Designing a nanobody against a bacterial methyltransferase

The surface that the nanobody covers on this bacterial methyltransferase is a helix and the loops beside it, where charged and polar side chains surround a small nonpolar patch. All the structures and binding effects described here come from computer predictions, and none has been measured in a laboratory.

Target sequence: MSSRARIYDAVRGIPRGRVSTYGRVAASVGMPGHARQVGYALAALDGDSDVPWHRVVNARGEVSARSGDRTAEGLQRALLESEGVRFDARGRIDLERYLAS

Starting nanobody: QVQLVESGGGLVQAGGSLRLACIASGRISSDATMAWFRQAPGKEREFVAAINLLSGKKYYGESVKGRFTISRDNAKNTVYLQMNRLKPEDTAVYFCAAFQDNDDEDSDEKYSEFWGQGTQVTVSS

Predicted starting complex, target first:
Amino acid sequence: MSSRARIYDAVRGIPRGRVSTYGRVAASVGMPGHARQVGYALAALDGDSDVPWHRVVNARGEVSARSGDRTAEGLQRALLESEGVRFDARGRIDLERYLAS
Amino acid sequence: QVQLVESGGGLVQAGGSLRLACIASGRISSDATMAWFRQAPGKEREFVAAINLLSGKKYYGESVKGRFTISRDNAKNTVYLQMNRLKPEDTAVYFCAAFQDNDDEDSDEKYSEFWGQGTQVTVSS
């Protein structure tokens, strides 16, 4: 199984209303320190993919334009909010509360 | 500064089709992402579909994939949602939204979001 396929499978495992980070996804597939490769893999997704790319945020709990569409940060936030994820006034998610196990 | 007006909602029999339109006016960015969300009574707001106005990249919610199609007409600043094979569980208020870069250098916000008032879709069995 390719590293990209392992990344997509790991991201599919993130439940609705929870998040992970690029670094945690990388570590979970045997690629610790390779957060950037996770970002590249998610950016390569078609828009109609079933991979819940919106559930992956940066280490600060911020949404990121990893899909290659800079306005997707607003969409990503709206998707997470529709799943019950709350953002603070600085646009950050409380990772202690929302990280998937 | 951006106004979104939805139209095309109504009552339809299960298995039928409807076409929603969202007309954007004001200072809509050429690279904005426009989206449809829906909310049924007592339920959380659910993502339906989105399209980037510049690139044409499309996004679909899992529950509507294969049945709904989003499209754009940039000359009219309009985004359409074609809804086919409608089911009673598609009954909801459908909201248009727009997301674009915030170009205010003095703001901490990275993007602006705008929402329409919504249009009711009711699918009878």

Residues are numbered sequentially along each chain, not by an antibody scheme. At the start, the binder's CDR3 loop lies against the target helix around Gly74, and its CDR1 and CDR2 loops meet the target's Asp69 and Thr71. Framework residues rest on the target's Asp48, Leu75, Ala78 and Leu79. Each round edits the best design so far and is compared with it.

1. What does K110R do in CDR3, where the binder's Lys110 only grazes the target's Glu73? The modelled interface is essentially unchanged, and the starting design stays. Arg110 forms a salt bridge with Glu73 and packs against the target's Arg70. That brings two positive charges together, which may offset the gain.

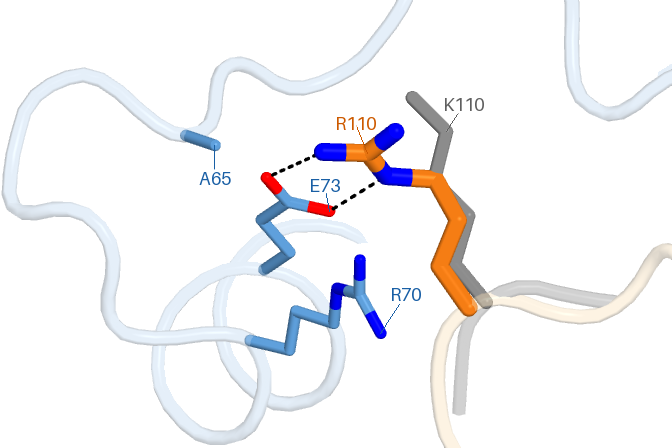
K110R near the target's Ala65, Arg70 and Glu73, with the old side chain gray, the new one orange and target residues blue. In every panel, a dashed line is a polar contact in that particular model; the text counts only contacts that most of the models share.

2. How does T33I + E105D + S107D fare, given that the binder's Thr33 hydrogen-bonds to the target's Thr71, while Glu105 and Ser107 have no lasting contact? The combination is computed to be about neutral and is not kept. Ile33 gives up the hydrogen bond and packs against the target's Thr71, Ala72 and Leu75, perhaps an even trade. Asp105 just brushes the target's Arg70, and Asp107 finds no steady partner.

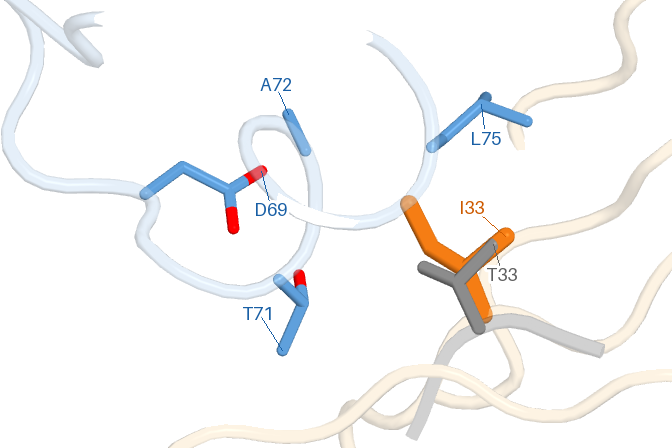
T33I beside the target's Asp69, Thr71, Ala72 and Leu75.

3. What follows from F99I, which replaces a CDR3 ring lying on the target's Gly74, Leu75 and Ala78? The modelled interface improves, and this becomes the best design so far. Ile99 keeps Gly74 and Leu75 but not Ala78. Elsewhere, the binder's Asp31 gains a salt bridge to the target's Arg70, Ser55 a hydrogen bond to Asp69, and Phe37 a contact with Ser82, while Phe47 leaves Leu75. The benefit may come from a shift in how the whole binder sits.

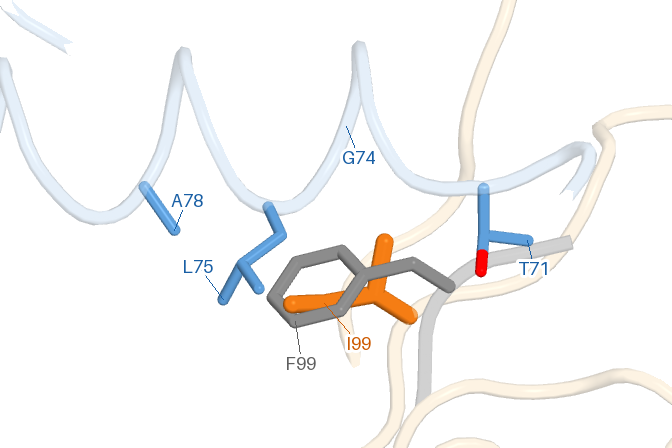
F99I with the target's Thr71, Gly74, Leu75 and Ala78.

4. What about I99F + D101G + K110R? In this design the binder's Ile99 rests on the target's Gly74 and Leu75, Asp101 forms a salt bridge with Arg70, and Lys110 forms one with Glu73. The set is computed to be favorable, and all three edits carry forward. Phe99 covers the target's Thr71, Gly74, Leu75 and Ala78, and Arg110 bridges to Glu73 while packing on Arg70. That target arginine loses its salt bridges to positions 31 and 101 but gains a backbone hydrogen bond with the binder's Asn102 and a contact with Tyr111. Flexible Gly101 may let CDR3 settle differently, though this round cannot divide the credit.

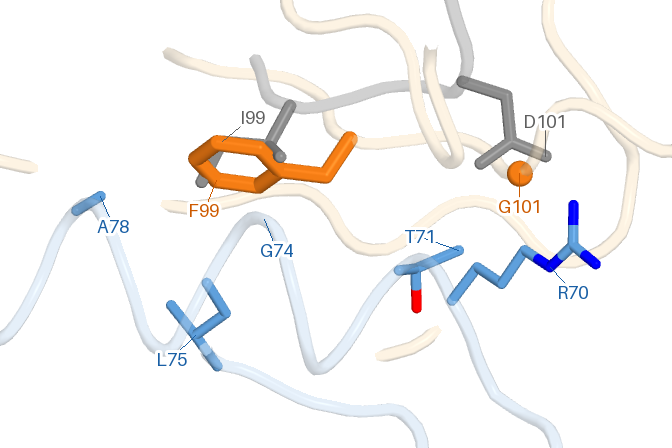
I99F + D101G near the target's Arg70, Thr71, Gly74, Leu75 and Ala78.

5. How does R110K affect a design whose Arg110 lies on the target's Arg70 and pairs with its Glu73? The modelled interface deteriorates, so arginine stays. Lys110 hardly reaches either residue, and the binder's Tyr111 loses Arg70. Arginine's broad, flat tip probably combines packing and charge pairing better than lysine can. The two were about equal in round 1, so the preference seems to depend on the surrounding loop.

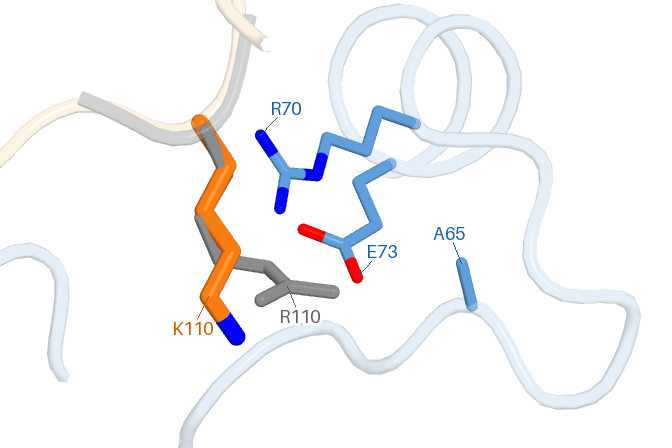
R110K beside the target's Ala65, Arg70 and Glu73.

6. What comes of T33I + F99Y + Y111H? The binder's Thr33 hydrogen-bonds to the target's Thr71, Phe99 covers the patch around Leu75, and Tyr111 lies across Arg70, Glu73 and Gly74. Together the edits are computed to be strongly unfavorable and are dropped. Ile33 packs on the target's Thr71 and Leu75, but Tyr99 holds only Gly74 and Ala78, and His111 only Gly74. Thinner coverage of the helix is a likely cause, though no single edit can be blamed.

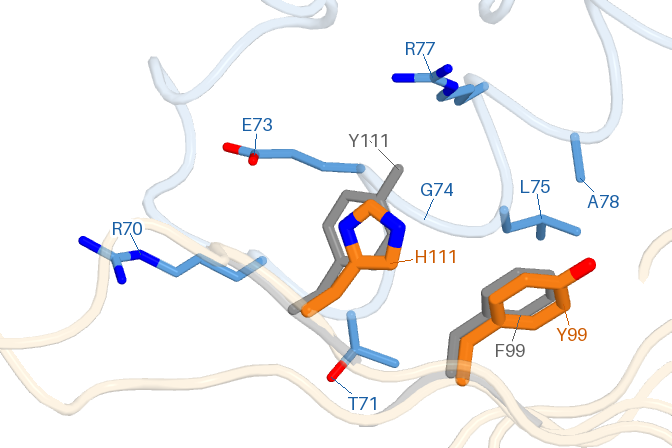
F99Y + Y111H along the target's Arg70, Glu73, Gly74, Leu75 and Ala78.

7. How does the design respond to A32D + K57Y + Y111W? The binder's Ala32 skims the target's Thr71, Lys57 hydrogen-bonds to the Leu45 backbone and rests on Asp46 and Gly47, and Tyr111 lies on the helix. The modelled interface deteriorates, and the edits are set aside. Asp32 remains marginal, Tyr57 adds a hydrogen bond to the target's Gly47 backbone, and Trp111 reaches Val63 and Arg77 but leaves Arg70. The binder's Tyr59 also loses Gly47, so the larger rings may disturb contacts worth more than those they add.

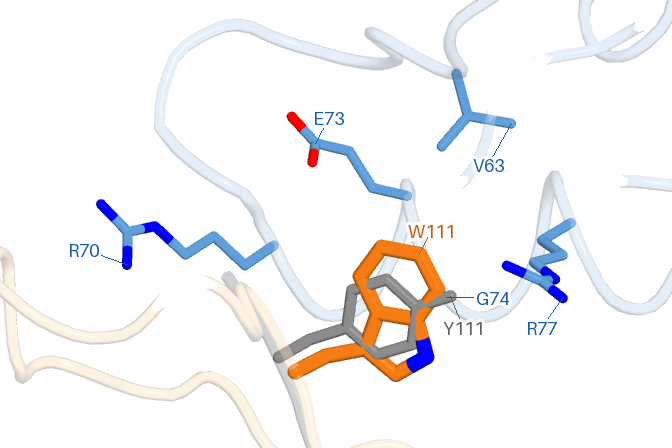
Y111W among the target's Val63, Arg70, Glu73, Gly74 and Arg77.

8. What happens with R110Y, which puts a neutral ring where the binder's arginine packs on the target's Arg70 and bridges to Glu73? The modelled interface deteriorates sharply, and Arg110 is retained. Tyr110 still packs on both residues but cannot form the salt bridge. Packing alone appears insufficient here, even with the repulsion from Arg70 removed.

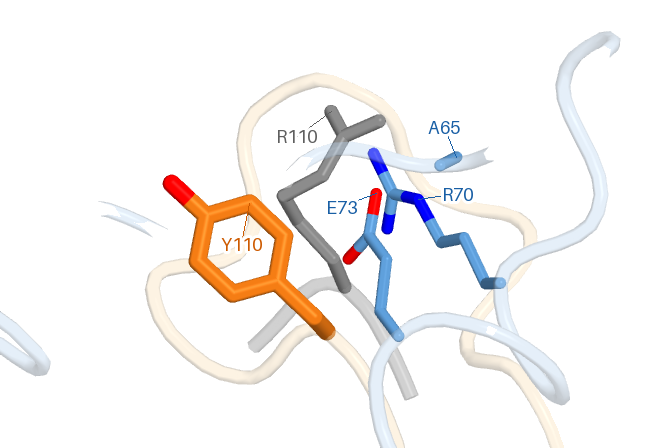
R110Y next to the target's Ala65, Arg70 and Glu73.

9. Where does Y59L + N102Q + R110Q lead? The binder's Tyr59 rests on the target's Gly47, Trp53 and Leu75, Asn102 has a backbone hydrogen bond with Arg70, and Arg110 pairs with Glu73. This trio is computed to be highly unfavorable and is discarded. The complex cannot be modelled with confidence, so the new contacts are unknown. Losing both a ring and a charge pair is a plausible cause.

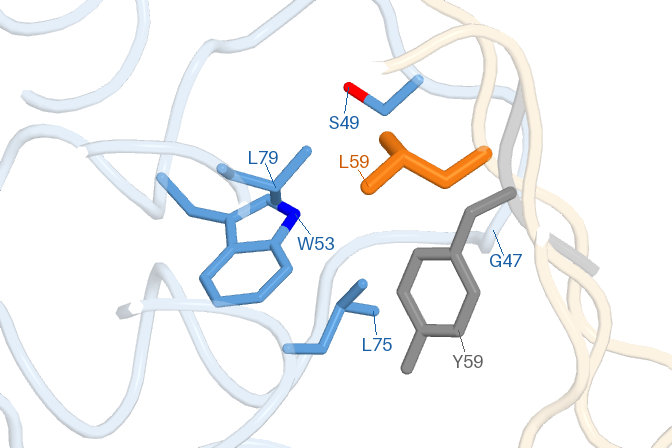
Y59L near the target's Gly47, Trp53, Leu75 and Leu79.

10. What is the effect of D31N + Y59T + Y111K? The binder's Asp31 is at the fringe of the target's Thr71, Tyr59 spans Gly47, Trp53 and Leu75, and Tyr111 covers Arg70, Glu73 and Gly74. The modelled interface deteriorates greatly, and none of the edits is kept. Asn31 stays at the fringe, Thr59 only grazes the target's Gly47, and Lys111 has no stable contact. The binder's Asn102 also loses its hydrogen bond. Removing two rings probably loosens separate parts of the interface at once.

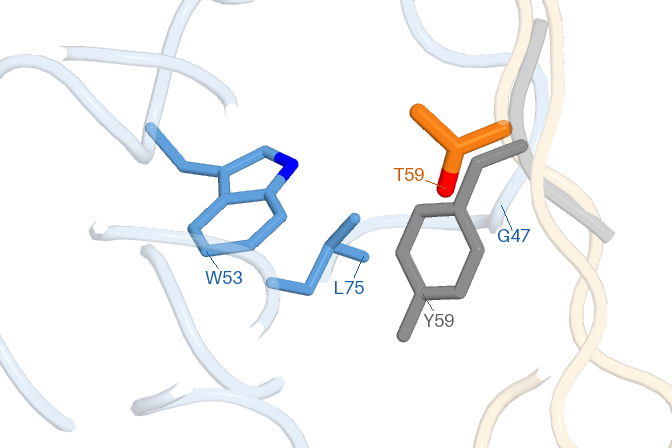
Y59T with the target's Gly47, Trp53 and Leu75.

11. How does N52Y + G101A + Y111R turn out? The binder's Asn52 lightly touches the target's Asp69 and Thr71, Gly101 brushes Arg70 and Thr71, and Tyr111 packs on the helix. The edits are computed to be very unfavorable and are rejected. No reliable binding geometry emerges. Crowding at positions 52 and 101, or a new positive charge near the target's Arg70, could contribute, but there are no contacts to confirm either.

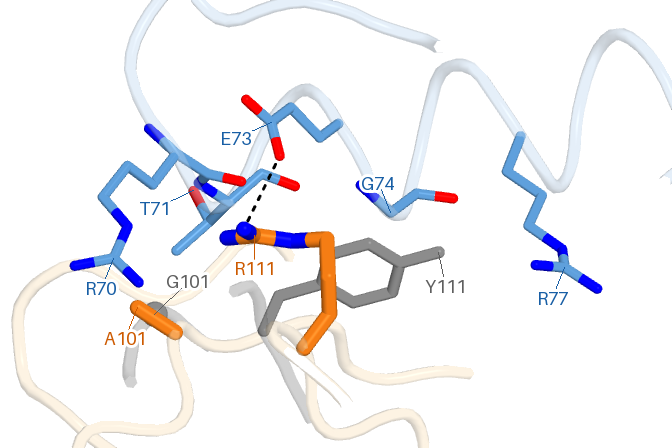
Y111R + G101A near the target's Arg70, Thr71, Glu73, Gly74 and Arg77.

12. What does I28L + T33I + R110K bring? The binder's Ile28 has no regular target contact, Thr33 hydrogen-bonds to the target's Thr71, and Arg110 engages Arg70 and Glu73. The modelled interface deteriorates, so the best design so far stands. Leu28 stays clear, Ile33 packs on the target's Thr71 and Leu75, and Lys110 manages a salt bridge to Glu73. As in round 5, the binder's Tyr111 loses Arg70, and the lysine edit alone could account for the decline.

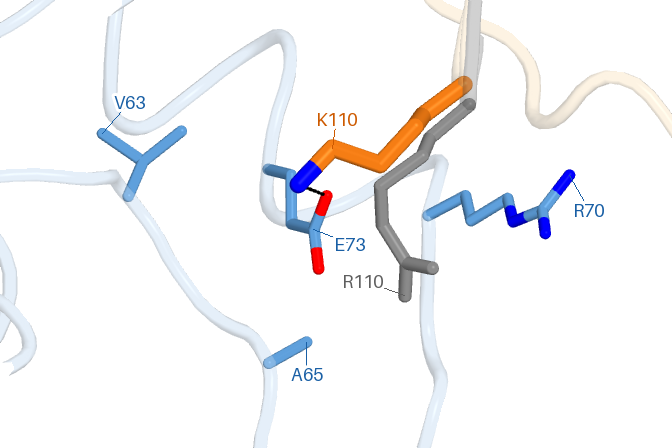
R110K with the target's Val63, Ala65, Arg70 and Glu73.

13. What results from D103G + R110H + Y111M, when the binder's Asp103 has no steady partner, and Arg110 and Tyr111 both lie on the target's Arg70 and Glu73? The combination is computed to be unfavorable and is not adopted. Gly103 and His110 make no lasting contact, while Met111 moves onto the target's Thr71 and Gly74. The binder's Glu44 regains a salt bridge to the target's Arg16, but this probably cannot make up for CDR3 letting go of Arg70 and Glu73.

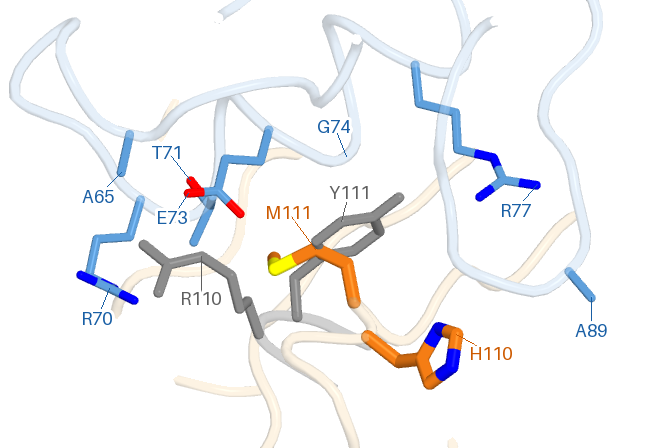
Y111M + R110H near the target's Arg70, Thr71, Glu73 and Gly74.

14. What does D31N do by itself, at a CDR1 position that only skims the target's Thr71? The modelled interface holds about level, and Asp31 remains. Asn31 makes the same faint contact, suggesting that the charge at this edge matters little in the current design.

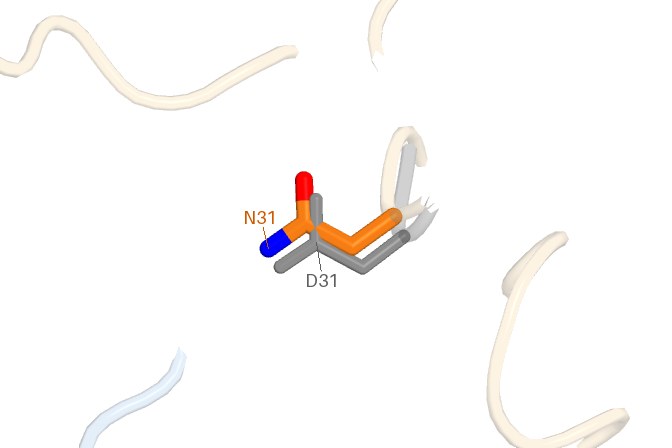
D31N, with no target residue close enough to be drawn.

15. How does A32L + F99Y + Y111L fare? The binder's Ala32 just reaches the target's Thr71, while Phe99 and Tyr111 together cover the helix around Gly74. The modelled interface deteriorates severely, and the edits are abandoned. The binder's placement is too uncertain to read contacts from. As in round 6, both rings are altered together, which suggests that at least one is important.

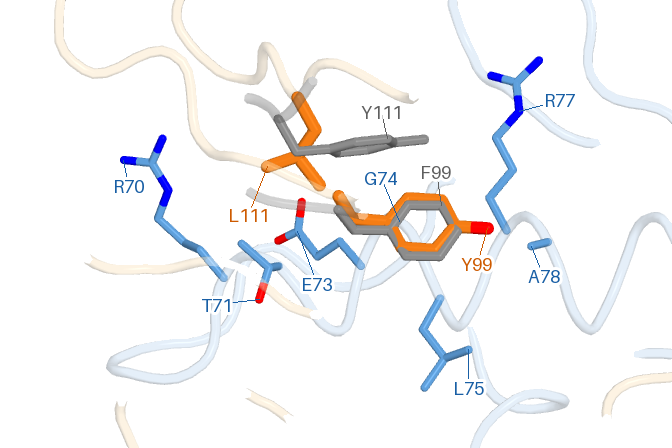
F99Y + Y111L by the target's Arg70, Glu73, Gly74, Leu75 and Ala78.

16. What about T33S + Y59L + R110K, which alters the binder's hydrogen bond to the target's Thr71, its ring on Gly47, Trp53 and Leu75, and its pairing with Glu73? The set is computed to be strongly unfavorable and goes no further. Ser33 keeps the hydrogen bond and Lys110 the salt bridge, but Leu59 touches only the target's Trp53 and Leu79. The binder's Phe47 also loses Leu75, and Lys65 its hydrogen bond to the Asp48 backbone. Weaker packing around position 59 may compound the cost of lysine at 110.

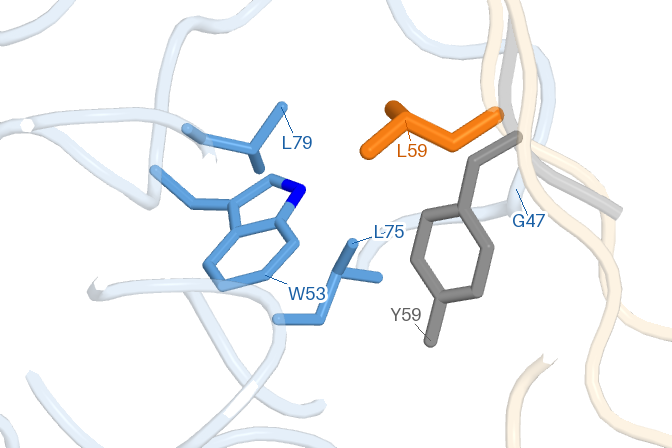
Y59L beside the target's Gly47, Trp53, Leu75 and Leu79.

17. What does F99V do to the binder's contact with the target's Thr71, Gly74, Leu75 and Ala78? The edit is computed to be unfavorable, and Phe99 stays. Val99 reaches only Thr71 and Gly74, and the binder's Phe47 also slips off Leu75. Isoleucine, which helped in the earlier setting of round 3, still touched Leu75, so valine may simply be too short.

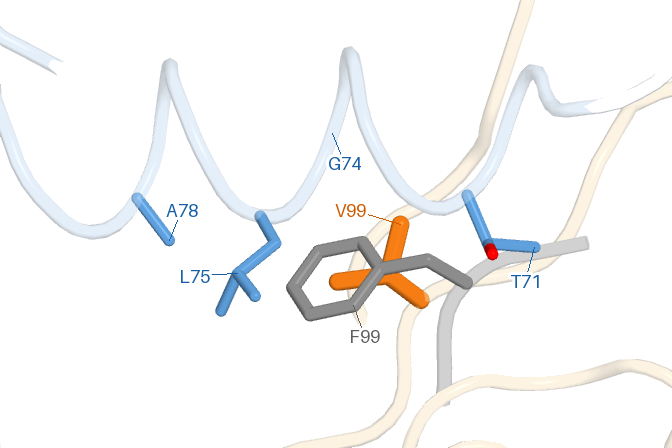
F99V with the target's Thr71, Gly74, Leu75 and Ala78.

18. What is the effect of Y59T alone, replacing the CDR2 ring that spans the target's Gly47, Trp53 and Leu75? The modelled interface deteriorates, so Tyr59 is kept. Thr59 retains only a glancing contact with Gly47 and seems too small to span the site. The decline is milder than in round 10, and since D31N alone is neutral, Y111K probably added to that earlier loss.

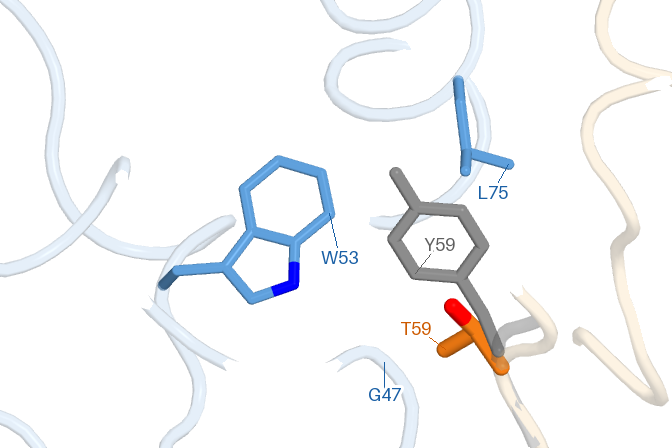
Y59T near the target's Gly47, Trp53 and Leu75.

19. What comes of D31N + M34R + E109M, when the binder's Asp31 only grazes the target's Thr71, and Met34 and Glu109 have no steady contact? The modelled interface improves, and all three edits are kept. Asn31 remains peripheral, and neither Arg34 nor Met109 settles on the target. Elsewhere, the binder's Thr33 adds packing on Thr71 and Asn52 hydrogen-bonds to Asp69, while Tyr111 leaves Arg70. The edited residues' own contacts do not explain the gain. They may reshape the loops, or the more positive net charge may suit the target's acidic residues.

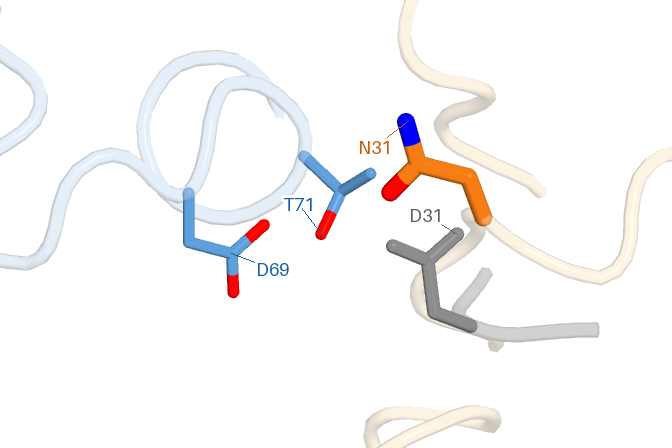
D31N near the target's Asp69 and Thr71.

The best design overall is that of round 19, which differs from the start by D31N + M34R + D101G + E109M + K110R. It is computed to be far more favorable than the starting design, and its interface is predicted with confidence.

Final nanobody: QVQLVESGGGLVQAGGSLRLACIASGRISSNATRAWFRQAPGKEREFVAAINLLSGKKYYGESVKGRFTISRDNAKNTVYLQMNRLKPEDTAVYFCAAFQGNDDEDSDMRYSEFWGQGTQVTVSS

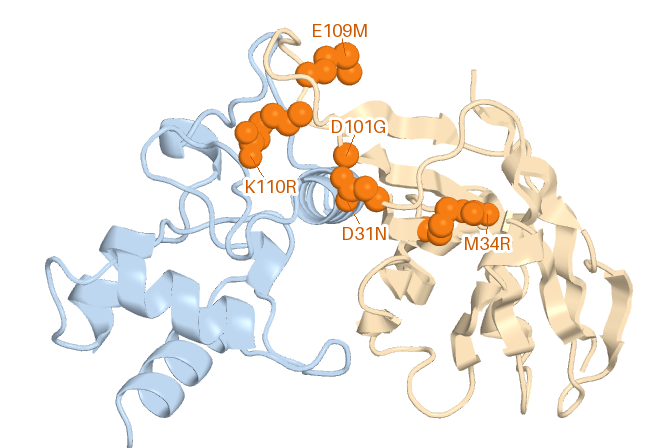
The final complex, with the target pale blue, the binder pale orange and side chains that differ from the start shown as orange spheres.

What does this target want from a binder? The predictions favor nonpolar cover for the helix face around its Gly74, Leu75 and Ala78, supplied by the binder's Phe99 with Phe37, Phe47 and Ala50. Isoleucine at 99 helped in an earlier setting, but valine falls short. Tyr59 provides a ring broad enough to link the target's Gly47, Trp53 and Leu75. Tyr111 lies over the target's Glu73 and Gly74, and every design replacing it fared worse, although always with other edits present.

Around this core, the predictions favor arginine at binder position 110, pairing with the target's Glu73 despite the nearby Arg70. Hydrogen bonds complete the rim, from the binder's Thr33 to the target's Thr71, Asn52 to Asp69, Asn102 to Arg70, and Lys57 and Lys65 to the backbone of Leu45 and Asp48. Gly101, Arg34 and Met109 arrived in favorable combinations, but their separate value is unknown.

The predictions argue against small side chains at binder positions 59 and 99, against trading Arg110 for lysine or a neutral residue, and against altering several of the main contacts at once.